# Mutating a minibinder against odorant-binding protein 19

The target is odorant-binding protein 19 from Mirini.

Target sequence: MYTFNTFFVLTVASYVIAAPPADVPAECLVPKGKEEEVSKCCKLDAISTKEVAAAKECMKLVKDKDAESKGLLPKPEGFDCFDDCVMTKMGFMGADKKIDAAKVNAGAKTSYTGDWAEPGAKMVAKCLAQVSAMKEKEECASGADIYETCIFRESYMNCPEKSWTNSDACKANKERLTKCPKALPYLEKLDLS

Starting binder: MNSDIYRVVIAFLKLARLKRKNGKNKEKIDELMEELEEMLDTMNIDEEELREIEEEVEELKKQ

Backbone model:
């Protein structure tokens, strides 16, 4: 069973808090009302039950927390950020609470098969390199949010042809992502105060 | 279809933030969060129901 959607969700949650709307040019946002349409441009075949279970566990840790979160998305109890929680439960974190490249690569071989095998391996390598080159954290000290954002963007941009709907809206959205390196494939930012 | 899971989790996190900022609607917010959790538990995501919840989230943000 293979899926990439659970990773994408985690990334967007982190960005909404760390990147206020005023810092993103209007031409880099998804046009209002188009988010659902462009979210379906890359058709995914399956959803990992392990990824869904990890997300559900982390959601429960957010739901049960009593303390008010300061300036960021609600974080799961015991974790630096939501993406740390999910990557930990997926088995991608090392004992030092850093992303373990060997564990991520092993998981990628299971997750990215068929038409996804080549683009999956390349994007995982690219996104791990982006975390390794990180100079400053955004929300997650580990860089889990940076990794997941990179995966979210790369999987959309490198979606296999058989899985891609090449409509005018989908083509325009790829052009937007090319021009706007900080933009997300879909959904508006999570919150404003 | 897989984008629907993404939407479910995001709606849940938006509601969790709203619940902490808006005590007036806690019971309604809890009900919506439970509906989203059930969607993931059953892996049965009705797009119309999800869209309705997303609209309710946006209305709650205005309060």
């Amino acid at each position: 069973m293979y899926t990439f959607n659970t990773f994408f969700v985690l990334t967007v949650a982190s960005y909404v808090i760390a990147a206020p709307p005023a810092d993103v040019p209007a031409e880099c946002l998804v046009p209002k009302g188009k988010e659902e349409e462009v979210s379906k441009c890359c058709k995914l075949d399956a959803i990992s039950t392990k990824e869904v279970a990890a997300a559900k566990e982390c959601m429960k840790l957010v739901k049960d927390k009593d303390a008010e979160s300061k300036g960021l998305l609600p974080k799961p109890e015991g974790f630096d950020c939501f993406d740390d929680c999910v990557m930990t439960k997926m088995g991608f974190m090392g004992a030092d609470k850093k992303i373990d490249a060997a564990k991520v690569n092993a998981g990628a071989k299971t997750s990215y098969t068929g038409d996804w095998a080549e683009p999956g391996a390349k994007m995982v390598a690219k996104c791990l390199a982006q975390v390794s080159a990180m100079k400053e954290k955004e929300e997650c000290a580990s860089g889990a949010d940076i990794y997941e954002t990179c995966i979210f963007r790369e999987s959309y941009m490198n979606c296999p042809e058989k899985s891609w709907t090449n409509s005018d809206a989908c083509k325009a959205n790829k052009e937007r992502l090319t021009k706007c390196p900080k933009a997300l494939p879909y959904l508006e930012k999570l919150d404003l105060s | 279809m897989n984008s629907d899971i993404y939407r479910v989790v995001i709606a849940f996190l938006k509601l969790a933030r709203l619940k902490r900022k808006n005590g007036k609607n806690k019971e309604k917010i809890d009900e919506l969060m439970e509906e989203l959790e059930e969607m993931l538990d059953t892996m049965n995501i009705d797009e119309e129901e999800l869209r309705e919840i997303e609209e309710e989230v946006e209305e709650l943000k205005k309060q």

Every structure and binding outcome described here comes from computation, not measurement.

## E56Q

E56Q, in binder helix 3, ranks far higher than the starting design and becomes the reference, the best design so far, on which the next variant is built and against which it is judged. Neither residue holds a lasting contact with the target. Binder R17 gains a hydrogen bond to the target's L192 backbone, but the contacts don't show why removing this charge helps so much.

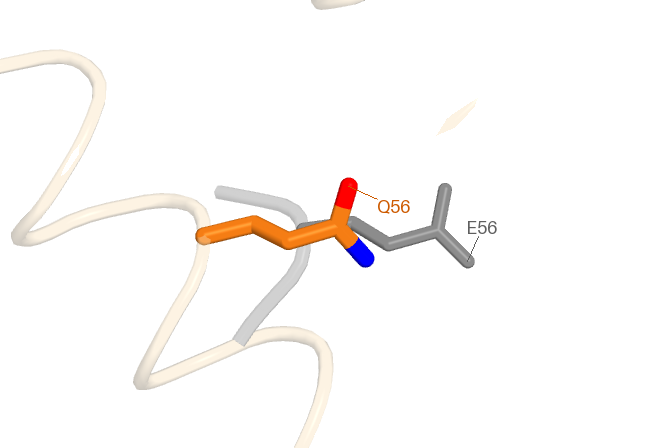
E56Q, with the old side chain gray and the new one orange; target residues, blue in close-ups, are too distant to appear here. In every panel, a dashed line is a polar contact in that particular model; the discussion ignores those that don't recur across predictions.

## M1I

Changing the binder's first residue with M1I leaves the ranking about level, so the reference stays. Methionine rests against target E51, whereas isoleucine finds no regular partner. Binder I10 picks up target L190, and binder R17 gives up its L192 hydrogen bond, with no clear net effect.

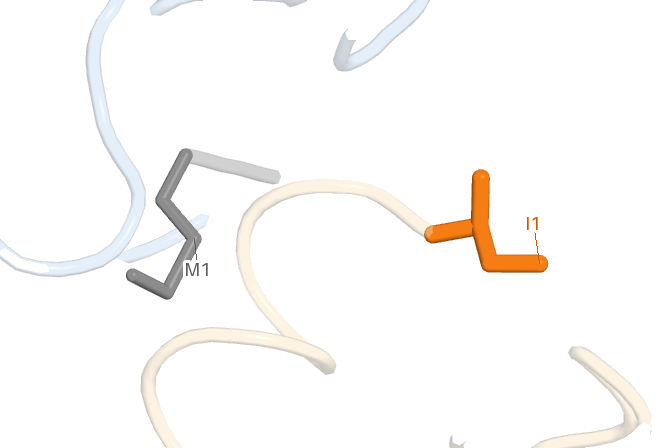
M1I, with the old binder overlaid on the new pose and no target residue in range.

## R17N

R17N, in helix 1, is expected to reduce affinity. Arginine lies against target L192 and hydrogen-bonds to its backbone, while asparagine meets target P74 instead. Since M1I loses that bond without penalty, the cost may lie more in asparagine's shorter reach toward these target loops.

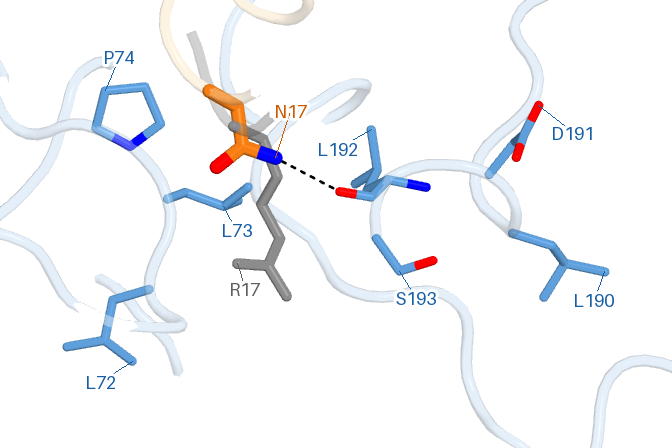
R17N among target L72, L73, P74 and L190 through S193.

## F12V

With F12V in helix 1, the variant ranks far lower than the reference. Phenylalanine covers target M59 and V62, and with valine the binder cannot be placed reliably. This hydrophobic patch probably needs more surface than valine supplies.

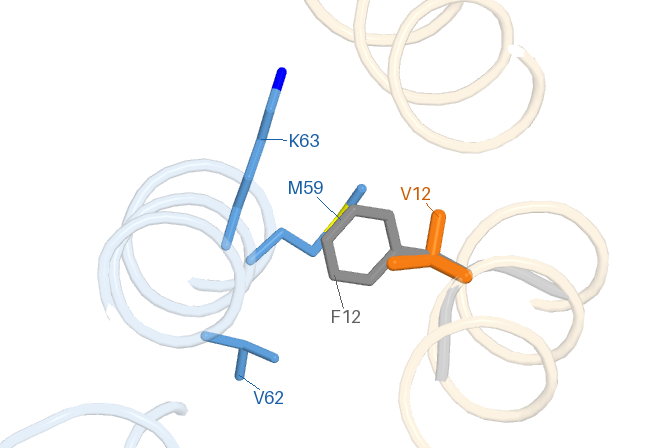
F12V overlaid on the earlier design's pose, beside target M59, V62 and K63.

## R20A

Predicted affinity is essentially unchanged by R20A, further along helix 1, and the mutation is not kept. Arginine leans on target P74, while alanine only grazes target D66 and A67. Binder R17 again loses its bond to target L192, so neither that bond nor the R20 side chain seems essential.

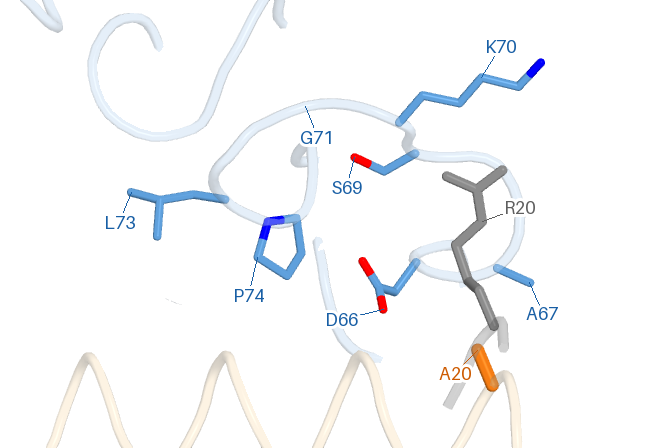
R20A near target D66, A67, L73 and P74.

## L13V

L13V shortens a helix 1 side chain and is expected to reduce affinity sharply. Leucine contacts target F82, but valine sits against target P74 and L192. The binder moves, losing its S3 contacts with target S39 and its D4 salt bridge to target K40. Valine may be too short to hold the helix against F82.

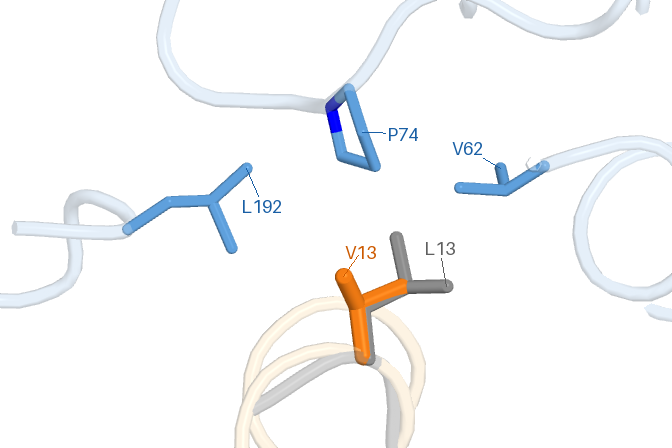
L13V with target V62, P74 and L192, the old binder overlaid on the new pose.

## V9M

The helix 1 variant V9M ranks far lower. Valine touches target F82, and methionine adds target A55 and M59, but the binder is displaced and its links from S3 and D4 to target S39 and K40 disappear. The extra bulk plausibly disturbs the overall fit more than the new contacts repay.

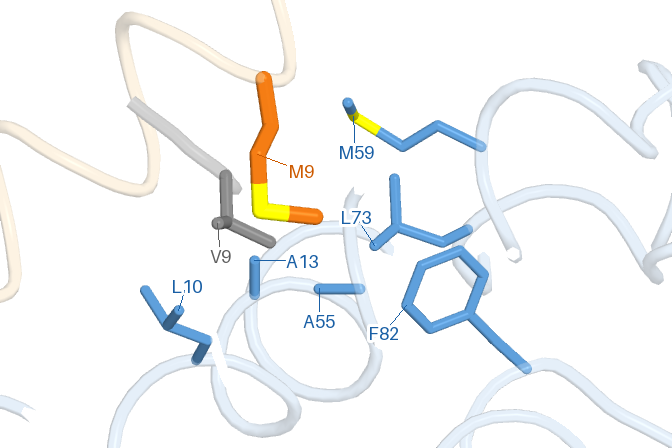
V9M surrounded by target residues including A55, M59 and F82.

## Y6R

Y6R, early in helix 1, is expected to enhance affinity and joins E56Q in the reference. Tyrosine nestles against target F152, Y186 and L187. Arginine keeps F152 and L187, reaches target E148 and hydrogen-bonds to its backbone. Its long aliphatic stem and hydrogen-donating tip appear to suit this mixed surface.

The binder also resettles. Its S3 leaves target S39 and Y186, while its M1 meets target F82 and V86 and makes a backbone hydrogen bond to E148, which may contribute to the gain.

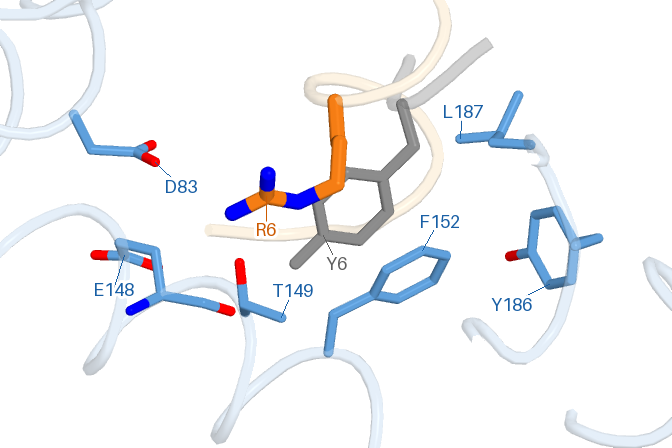
Y6R with target E148, F152, Y186 and L187 nearby.

## L40A

Trimming helix 2 with L40A ranks lower than the new reference. Both residues touch target K56 and M59, though alanine presumably covers them less fully. The binder slips, regaining its S3 contacts with target S39 but losing those from M1 to target F82, V86 and E148.

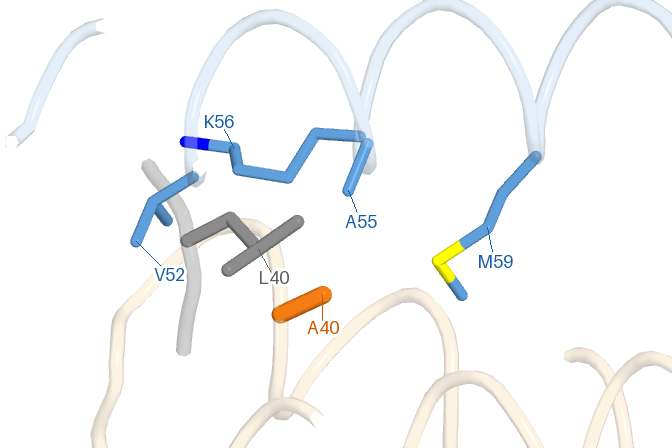
L40A facing target V52, A55, K56 and M59.

## I10N

I10N, in helix 1, ranks about even with the reference and is not carried forward. Isoleucine only brushes target L187, whereas asparagine hydrogen-bonds to target E139. The binder docks differently in this variant, so the tie says little about how asparagine would suit the reference interface.

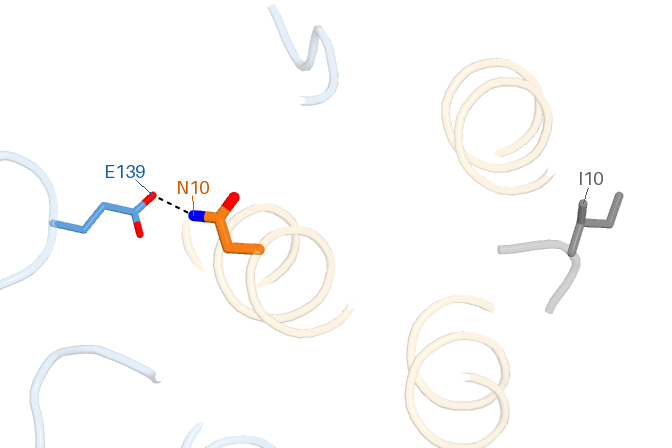
I10N and target E139, with the old binder superimposed on the new pose.

## K14R

A large drop in predicted affinity follows K14R in helix 1. Lysine makes only glancing contact with target L73 and D191, and arginine has no persistent partner. As the binder moves, its R6 loses target F152 and its M1 loses target V86. The local contacts don't explain so large a penalty.

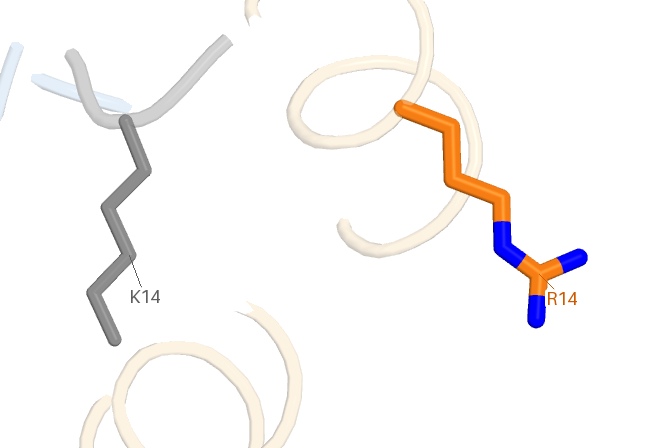
K14R, with the old binder superimposed on the new pose and no target residue near enough to draw.

## R6L

R6L, in helix 1, ranks lower. Leucine finds hydrophobic company in target L10, F152, Y186 and L187, but gives up arginine's hydrogen bond to the target's E148 backbone. Binder M1 also comes away from target E51 and F82 in the altered pose. Both tyrosine and leucine trail arginine, suggesting that reaching E148 matters more than extra nonpolar contact.

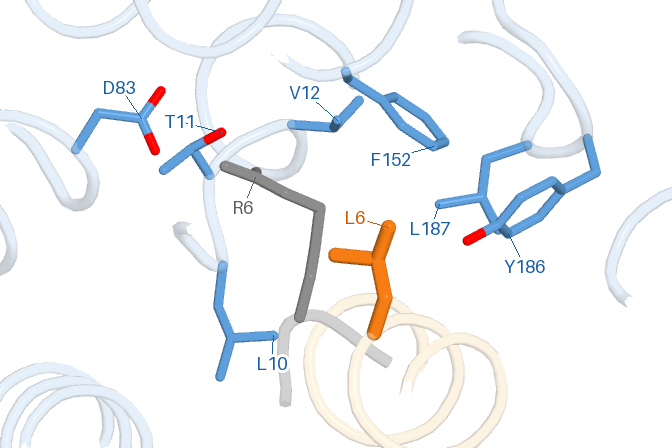
R6L among target residues including L10, F152, Y186 and L187.

## N2S

In the binder's N-terminal loop, N2S is expected to reduce affinity greatly. Asparagine makes a backbone hydrogen bond to target E51, while serine just skims target I47 and E51, and binder M1 loses target V86 as the pose changes. Because the lost bond uses the backbone, asparagine may help indirectly by shaping the loop.

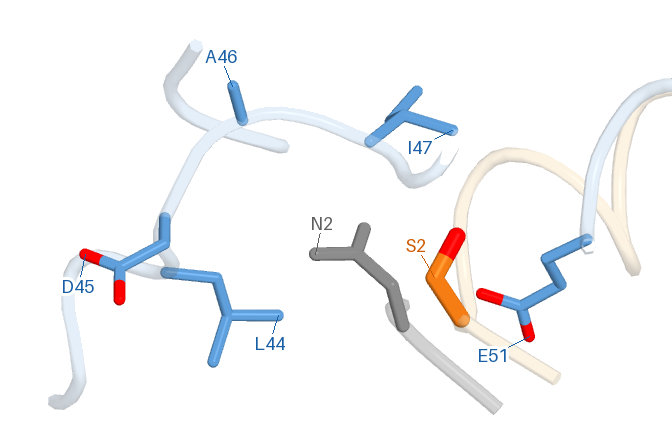
N2S beside target L44 through I47 and E51.

## R51D

Reversing a helix 3 charge with R51D ranks far lower. Arginine forms a salt bridge with target E36 while sitting near the positive target K40. Aspartate does the opposite, pairing with K40 and facing repulsion from E36. The two pairings are apparently not interchangeable, perhaps because the binder moves and its R17 leaves target P74.

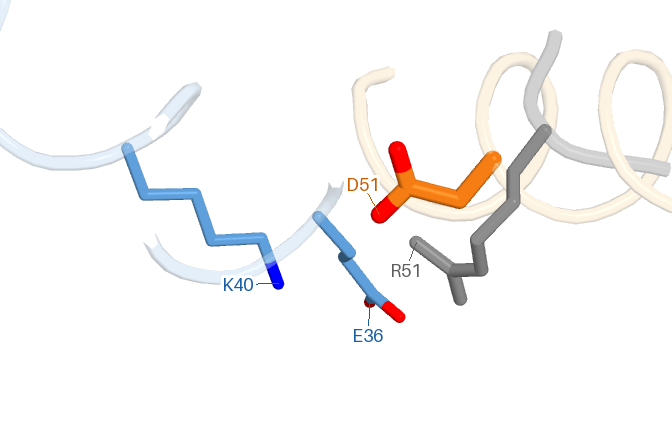
R51D next to target E36 and K40.

## V9L

V9L, in helix 1, ranks far lower than the reference. Valine sits against target F82, but the leucine variant yields no dependable docking arrangement. Together with V9M, this suggests that the site has little room for a larger side chain, even a hydrophobic one.

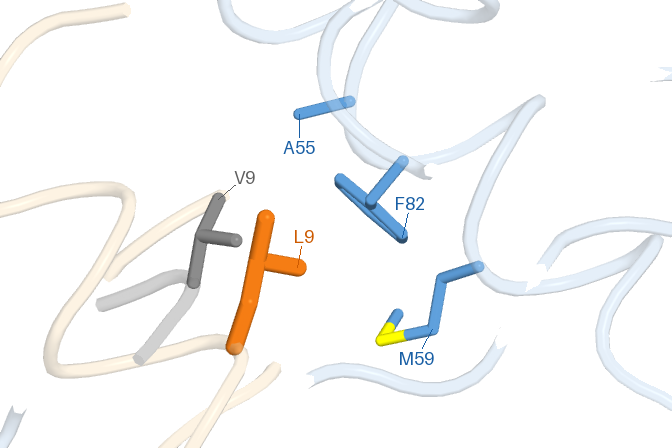
V9L with target A55, M59 and F82.

## E37M

The helix 2 mutation E37M is expected to reduce affinity. Glutamate scarcely reaches target M59, whereas methionine lies along target K56, M59 and K60. Removing a negative charge near two lysines may outweigh that added contact, and binder L13 also loses touch with target L73.

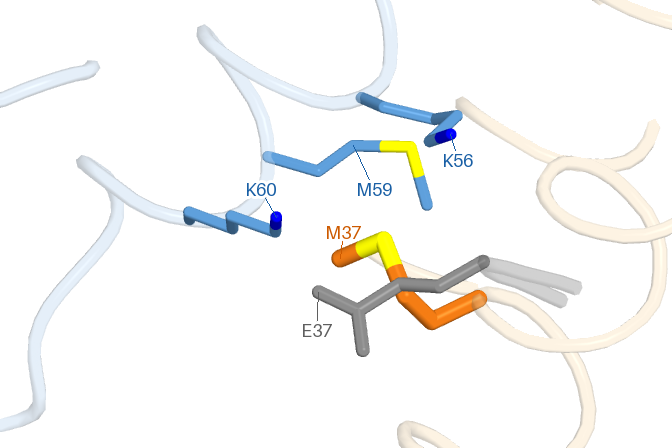
E37M opposite target K56, M59 and K60.

## R7M

R7M, in helix 1, puts the variant far lower in the ranking. Arginine rests on target Y186 and L187, and methionine keeps L187 but trades Y186 for target A13. The repositioned binder loses contact between its M1 and target V86, and between its R17 and target P74. Arginine often pairs well with aromatic rings, so Y186 may help it steady the helix.

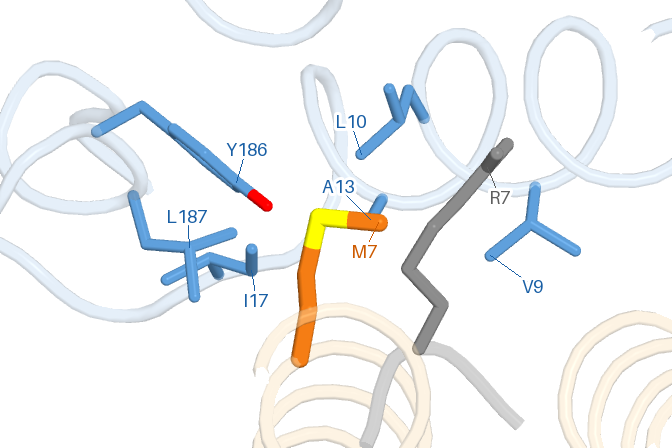
R7M near target residues including A13, Y186 and L187.

## I45K

I45K, in the loop between binder helices 2 and 3, ranks lower. Isoleucine makes a hydrophobic contact with target I47, while lysine settles on no target residue, and neighboring binder M43 loses target T49. A charged side chain seems a poor match for this nonpolar spot.

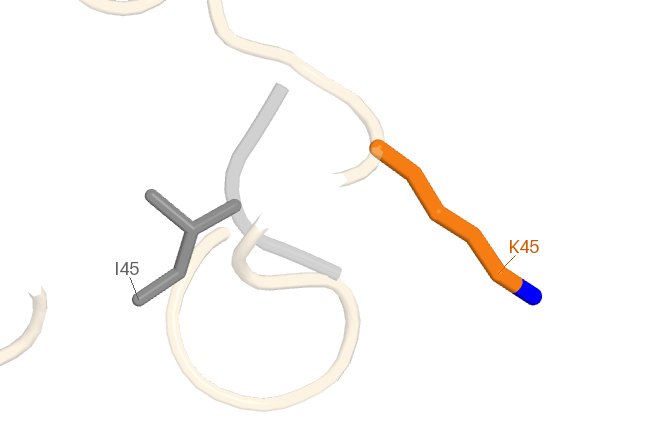
I45K, with the old binder overlaid on the new pose and no target residue close enough to show.

## The final design: Y6R and E56Q

The best design overall carries Y6R and E56Q. It ranks far higher than the start, and its interface is predicted with confidence.

Final binder: MNSDIRRVVIAFLKLARLKRKNGKNKEKIDELMEELEEMLDTMNIDEEELREIEEQVEELKKQ

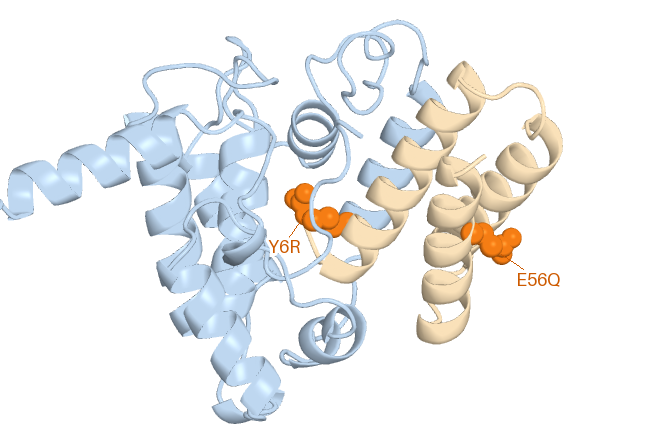
The final complex, with the target pale blue, the binder pale orange and the side chains changed by Y6R and E56Q as orange spheres.

## What this target wants from a binder

The predictions favor a closely fitted hydrophobic face on binder helix 1: a compact V9 against target F82, a broad F12 over target M59 and V62, and L13 reaching target V62, L73 and F82. Binder L40 and I45 extend the nonpolar contact to target M59 and I47, respectively.

Around that core, they favor arginine at binder position 6 to reach the target's E148 backbone, at 7 against target Y186 and L187, at 17 beside target L73 and P74, and at 51 opposite target E36. Binder N2 is worth keeping beside target E51, and the neutral Q56 is preferred to glutamate for reasons the contacts leave open. Binder positions 1 and 20 tolerate the mutations tried before Y6R, though M1 makes more contacts afterward.

The changes to avoid, on these predictions, are enlarging binder V9, shrinking F12, L13 or L40, putting lysine at 45 and reversing the charge at 51. Neither added contacts, as in V9M and E37M, nor a conservative swap, as in K14R, ensures that predicted affinity is preserved.